# Binding the strand and helix surface of an HTH crp-type protein

The binder covers a surface formed by the target's N-terminal strand, a nearby helix and the adjoining loops. The target is an HTH crp-type domain-containing protein from Actinomycetes, possibly just one domain of it, and the binder is a 63-residue miniprotein.

Target sequence: MSGLHFAAVNAEGIVADLDLLPAAYRVLLKLRAHSEPGGRIEIDQGTIAQMLGLSRTAVNAALRDLDLALLVKKQRAGVYQLNAMLAAYASPEDAIAAVKAMPKDERLNSTDFVDRYRRAVAAYQDQLAEKRRRRDDAKRRQNLKAVS

Starting binder: QIETEDIDLVGLDDDDDDEDDGIFIFEQVFESPRSGRLRRLRFRARDKQLDRMVRIARRHMAQ

Folding the sequences together gives this model.
């Protein structure tokens, strides 16, 4: 009969303030449209790529960005879970039960949500930079060995 | 068009406590049993008011 849409104060404004990858916004909207009540999504990445005209690499990067932002988590291959505050529910009781069960730091209306995302992105970028540095150092040591 | 009714529970309990809990916006769309028209309830509520919010929503949906 009726649908329930649950949102934090200015939830869409908060999601916009994250400054996600552009493809991540498109993937988020598409996943929300395909979600079951409660936020469960059964879809494979190839189907997401086809529906949006994106490469598999772009979809993978978008999903990683959404995971860093605590907006969509992969539960297993082909199964994703939407943040409880972005999901629709079959009843108001289901909605408040989901919100009460979610970790407080995953709530979009927490005061440090955007800051925590930005720190998570920075940490991820530092990991990538360190991996590149280690690879470059190993290559340089290899080159010195070959000359000697 | 869907007529929206705003129900602000946060303002009713301002002097109760100073918790820095975030505010929830809850929207319920339903078909009025009396008129058959679609209606939208839009709540502003804190964590401690969610049960009260559901009771109010159920009362409105029955009308």

All structures and binding effects here are computed, not measured. Each variant is built on the running best, initially the starting binder, and compared with it.

## The binder's second strand and helix

The first variant changes F to V at position 26 and E to A at position 31, both in the binder's second strand, and is a far poorer predicted binder. F26 originally rests on target F6, while E31 only grazes target M1. The variant cannot be placed reliably, perhaps because valine is too small to replace the ring.

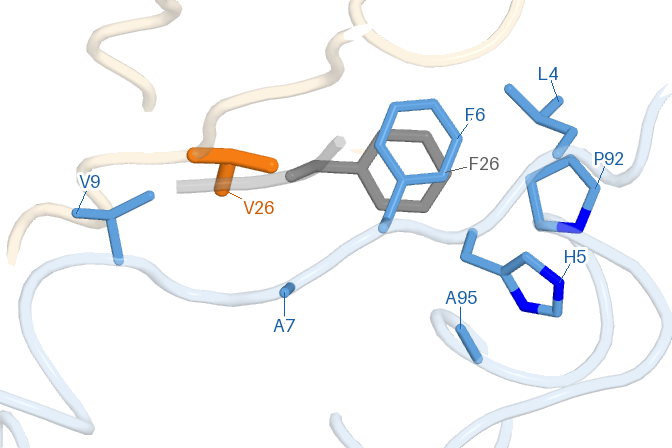
F to V at position 26 near target F6, P92 and A95, with the old side chain gray, the new one orange and target residues blue. Each close-up shows one of several predicted models, with close polar atoms joined by dashes; the description keeps to bonds found in a majority of the models.

With F to Y at position 26 and R to K at helix position 58, predicted binding is greatly reduced. Tyrosine adds a hydroxyl to the ring that meets target F6. Lysine shortens a side chain that lies on target P92 and forms a salt bridge with E93. No dependable pose emerges to show which matters.

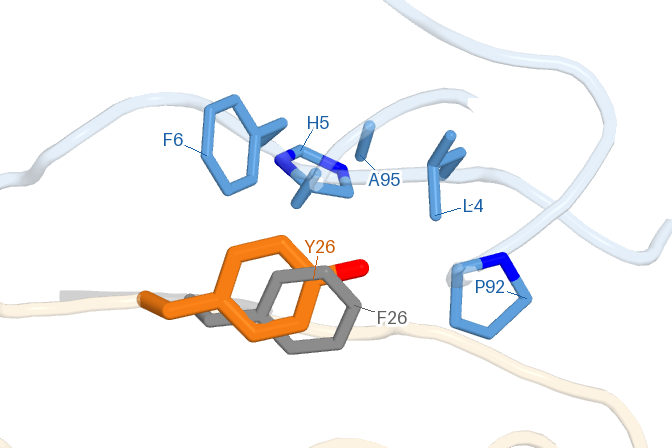
F to Y at position 26 near target F6, P92 and A95.

Changing F to L at position 30 and D to E at position 51 leaves predicted binding essentially unchanged, so neither edit is kept. L30 brushes target S2 and G3, where F30 has no lasting contact. In the helix, E51 preserves the salt bridge to target K100 and also reaches I96, suggesting that either acid can serve.

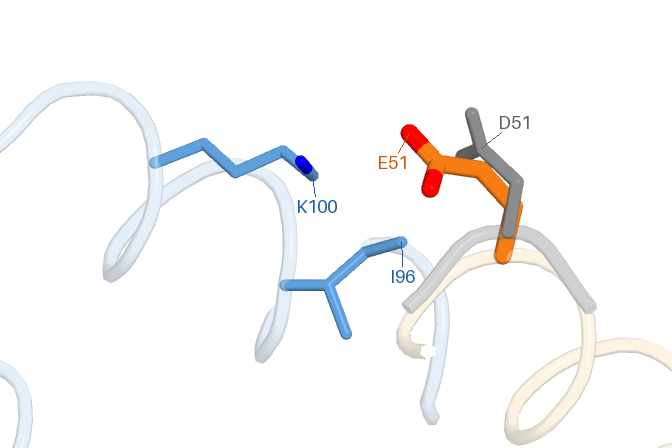
D to E at position 51 beside target I96 and K100.

The variant with I to V at position 25 and R to E at position 58 comes out behind in the prediction. Valine still touches target V9, as isoleucine does. Position 58, however, trades its salt bridge for a negative charge beside target E93, and that repulsion is the likelier cause.

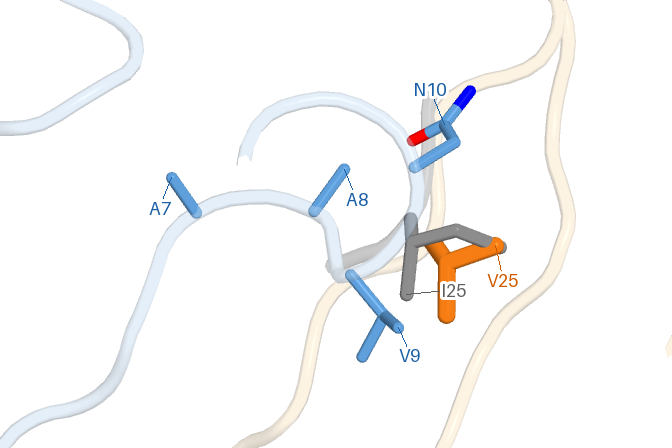
I to V at position 25 near target A8, V9 and N10.

## Around the target's R107 and N109

Together, I to L at position 23 and D to P at position 47 are predicted to destabilize the complex severely. In the binder's loop, I23 makes a backbone hydrogen bond to target N109, and in its helix D47 pairs with target R107. The new pose is uncertain, but proline cannot supply that charge and may distort the helix.

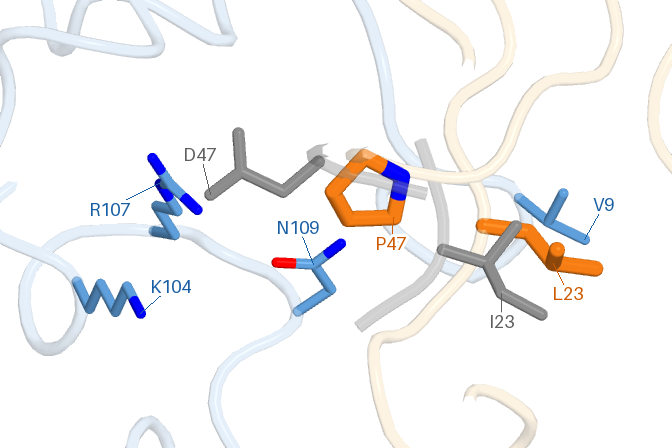
I to L at position 23 and D to P at position 47, with target V9, K104, R107 and N109.

Next come F to Y at position 26 and D to H at position 47, giving a poorer predicted binder with no reliable pose. Histidine removes the acid facing target R107, and tyrosine again makes the ring against target F6 more polar. Either could be responsible.

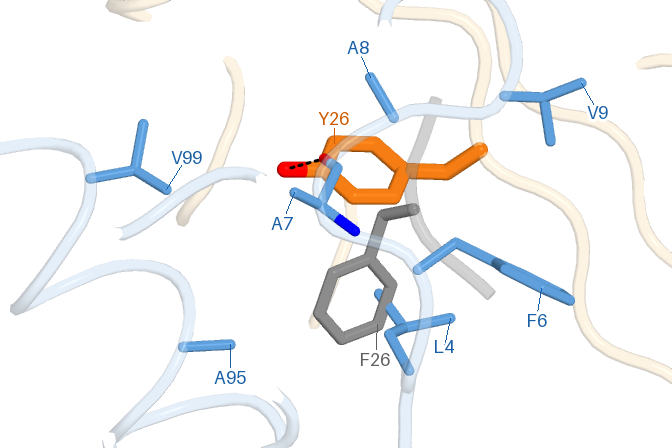
F to Y at position 26 near target F6, A8, A95 and V99.

Predicted binding falls sharply with F to Q at position 24 and D to N at position 51. The binder's F24 sits against target M85, V99 and R107, a site that probably suits a polar amide badly. Asparagine also gives up the charge that pairs with target K100. The model finds no convincing arrangement.

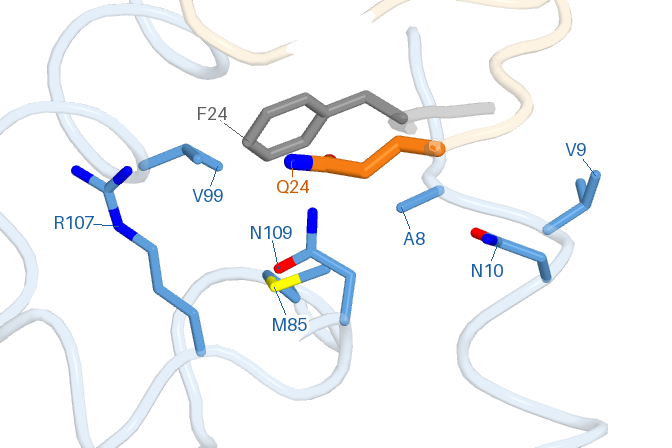
F to Q at position 24 near target M85, V99 and R107.

## The target's N-terminal segment and helix face

F to Q at position 30 with E to F at position 31 comes out behind in the prediction. These binder strand positions barely engage the target before or after: Q30 skims G3, and F31 skims M1 and S2. Binder F26 and M53 gain packing on target I96, so the contacts do not explain the loss.

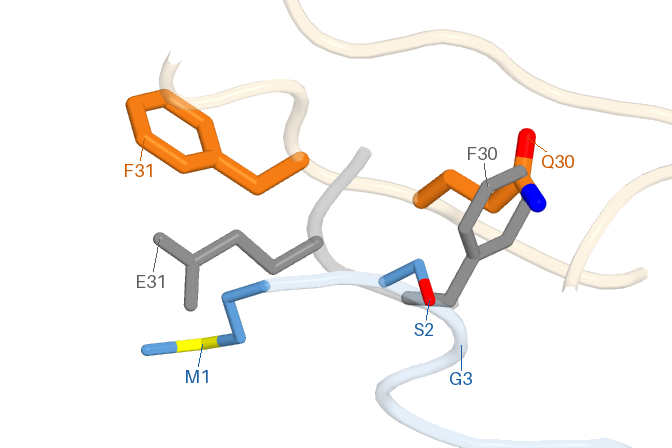
F to Q at position 30 and E to F at position 31 beside target M1, S2 and G3.

Combining I to M at position 23 with L to R at position 50 makes a much poorer predicted binder, without a trustworthy pose. The bond from 23 to target N109 uses the backbone, which methionine retains. Arginine seems the likelier problem, since it replaces a leucine lying on target I96 with a positive charge near K100.

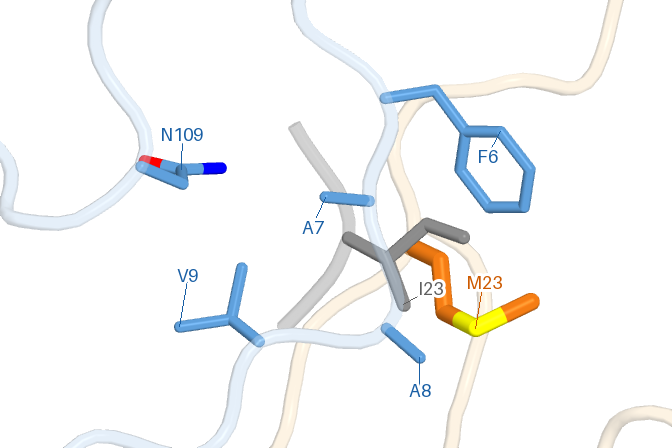
I to M at position 23 near target V9 and N109.

Two helix edits, M to G at position 53 and M to F at position 61, put the design far behind in the prediction. M53 only grazes target I96, while M61 rests on target P92. With the pose unresolved, glycine may be weakening the helix, or the rigid ring may fit poorly.

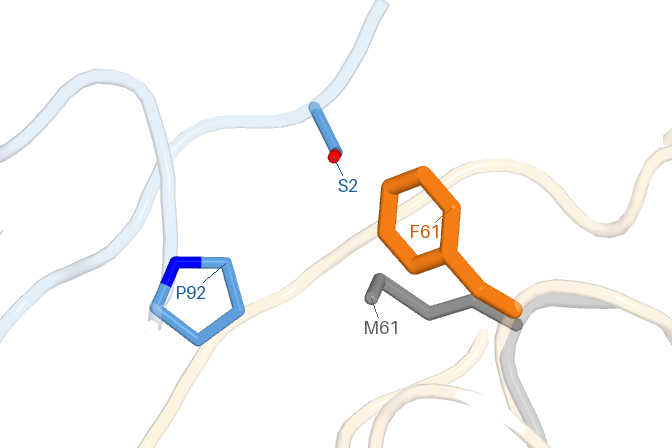
M to F at position 61 near target S2 and P92, with the variant laid onto the earlier design's pose.

E to K at position 27 and R to K at position 58 greatly reduce predicted binding and leave the placement uncertain. The first reverses a strand charge that hardly touches target H5. The second again shortens the partner of target E93. Both variants carrying K58 fare badly, hinting that positive charge alone is insufficient, though neither isolates it.

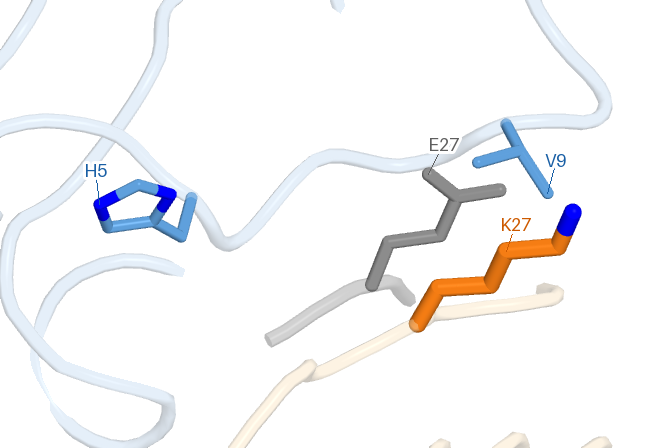
E to K at position 27 near target H5 and V9.

F to L at position 26 plus Q to H at position 28 is predicted to destabilize the complex. Leucine keeps the contact with target F6 and adds A8. H28 settles against target L4, F6 and P92, whereas glutamine only brushes L4 and P92. The added contacts do not account for the result, though losing the ring at 26 might.

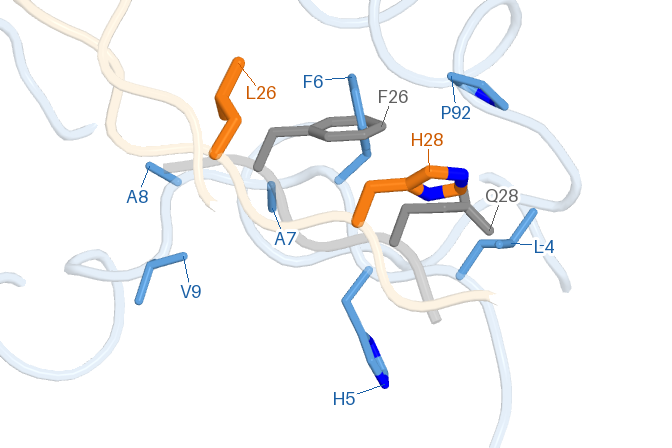
F to L at position 26 and Q to H at position 28, with target L4, F6, A8 and P92.

## Around the target's K100 and F6

D to E at position 47 with L to F at position 50 improves predicted binding and becomes the running best. The longer acid keeps the salt bridge to target R107 and lies along K100. F50 extends leucine's contact with target I96 to V99 and K100, and binder F26 now reaches V99 too. Fuller coverage of this largely nonpolar helix face plausibly explains the pair's gain.

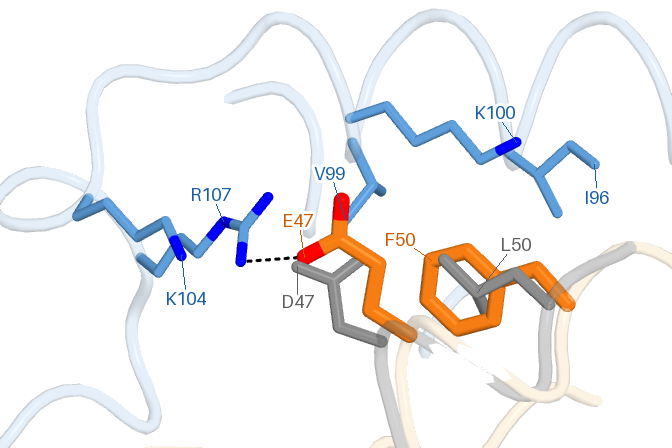
L to F at position 50 and D to E at position 47, with target I96, V99, K100 and R107.

Adding Q to F at position 28 and M to I at position 61 gives a better predicted binder, and both edits carry forward. In the preceding design, Q28 lies against target H5 and F6 and hydrogen-bonds to the H5 backbone. F28 gives up that bond and packs against target F6 and P92, while position 61 shifts from P92 to F6. Burying these nonpolar residues may outweigh the lost bond.

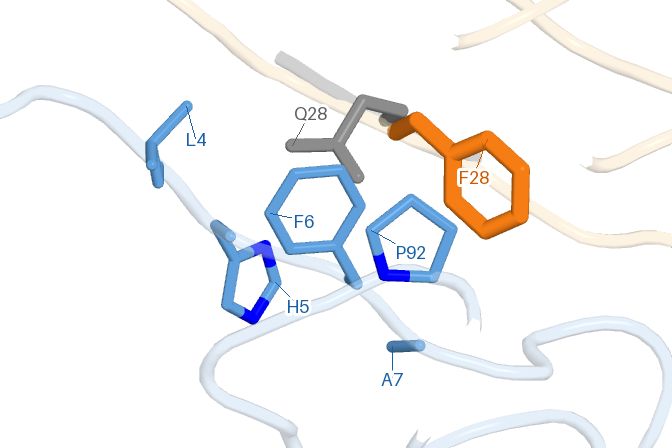
Q to F at position 28 near target H5, F6 and P92.

F to I at position 26 and R to N at position 58 are predicted to destabilize the complex greatly. By now F26 spans target A8, A95, I96 and V99, but isoleucine meets only F6. N58 retains a hydrogen bond to target E93 in place of the salt bridge and P92 packing. Binder F28 also loses target F6, and V29 loses its backbone bond to target H5, suggesting that the strand pairing loosens.

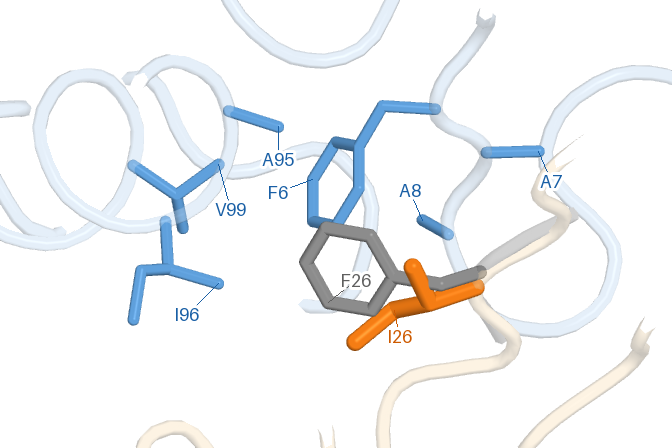
F to I at position 26 near target F6, A8, A95, I96 and V99.

With F to M at position 24 and F to N at position 28, the design comes out far behind in the prediction. One lost ring covers target M85, V99, R107 and N109, and the other covers F6 and P92. No credible pose remains, probably because flexible methionine and small, polar asparagine fill those sites less well.

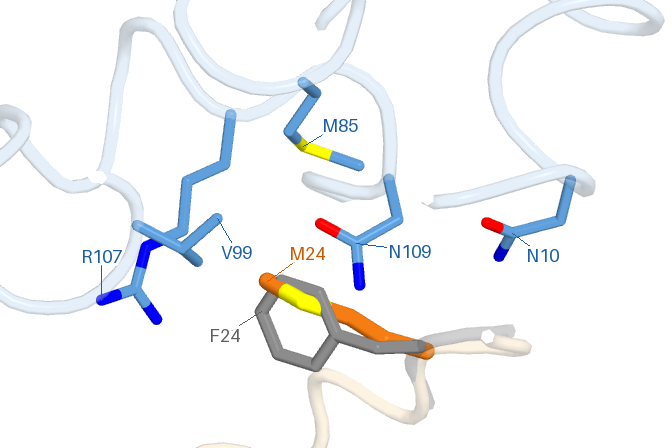
F to M at position 24 near target M85, V99, R107 and N109.

K to H at position 48 and I to M at position 61 come out ahead in the prediction and are kept. Neither residue at helix position 48 contacts the target consistently, and the restored methionine touches target F6 just as isoleucine does. Elsewhere, binder I25 gains a backbone hydrogen bond to target N10, and F26 gains contact with A7. The edited residues' own contacts do not explain the improvement.

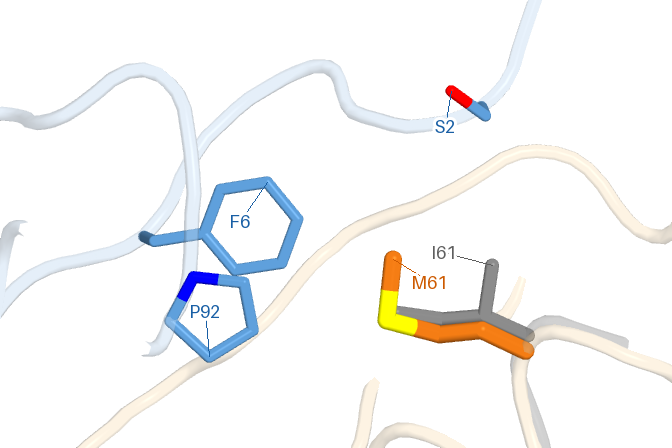
I to M at position 61 near target S2, F6 and P92.

## The whole interface

This last variant is the overall best, a far better predicted binder than the start, with a confidently modelled interface. It carries Q to F at position 28, D to E at position 47, K to H at position 48 and L to F at position 50.

Final binder: QIETEDIDLVGLDDDDDDEDDGIFIFEFVFESPRSGRLRRLRFRAREHQFDRMVRIARRHMAQ

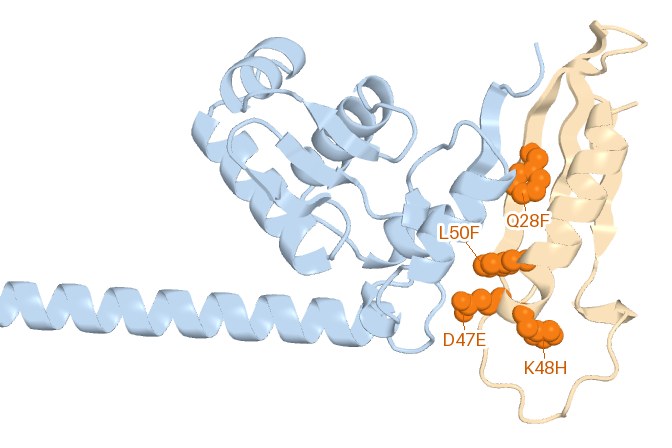
The final complex, with the target pale blue, the binder pale orange and side chains that differ from the start as orange spheres.

The predictions favor a binder strand whose backbone at 25, 27 and 29 pairs with target V9, A7 and L4/H5. Phenylalanine is favored at binder position 24 against target M85 and V99, at 26 against A8, A95 and V99, and at 28 against F6 and P92.

On the binder helix, they favor nonpolar packing: F50 on target I96 and V99, V54 on P92 and I96, and M61 on F6. Complementary charges border this patch, with an acid at 47 for target K104 and R107, an acid at 51 for K100, and arginine at 58 for E93.

Since every edit was tested in a pair, individual preferences remain inferences. The predictions argue against smaller or more polar replacements for the strand's interface rings, a positive charge at 50, losing the acids at 47 and 51, an acid facing target E93, and proline or glycine in the helix.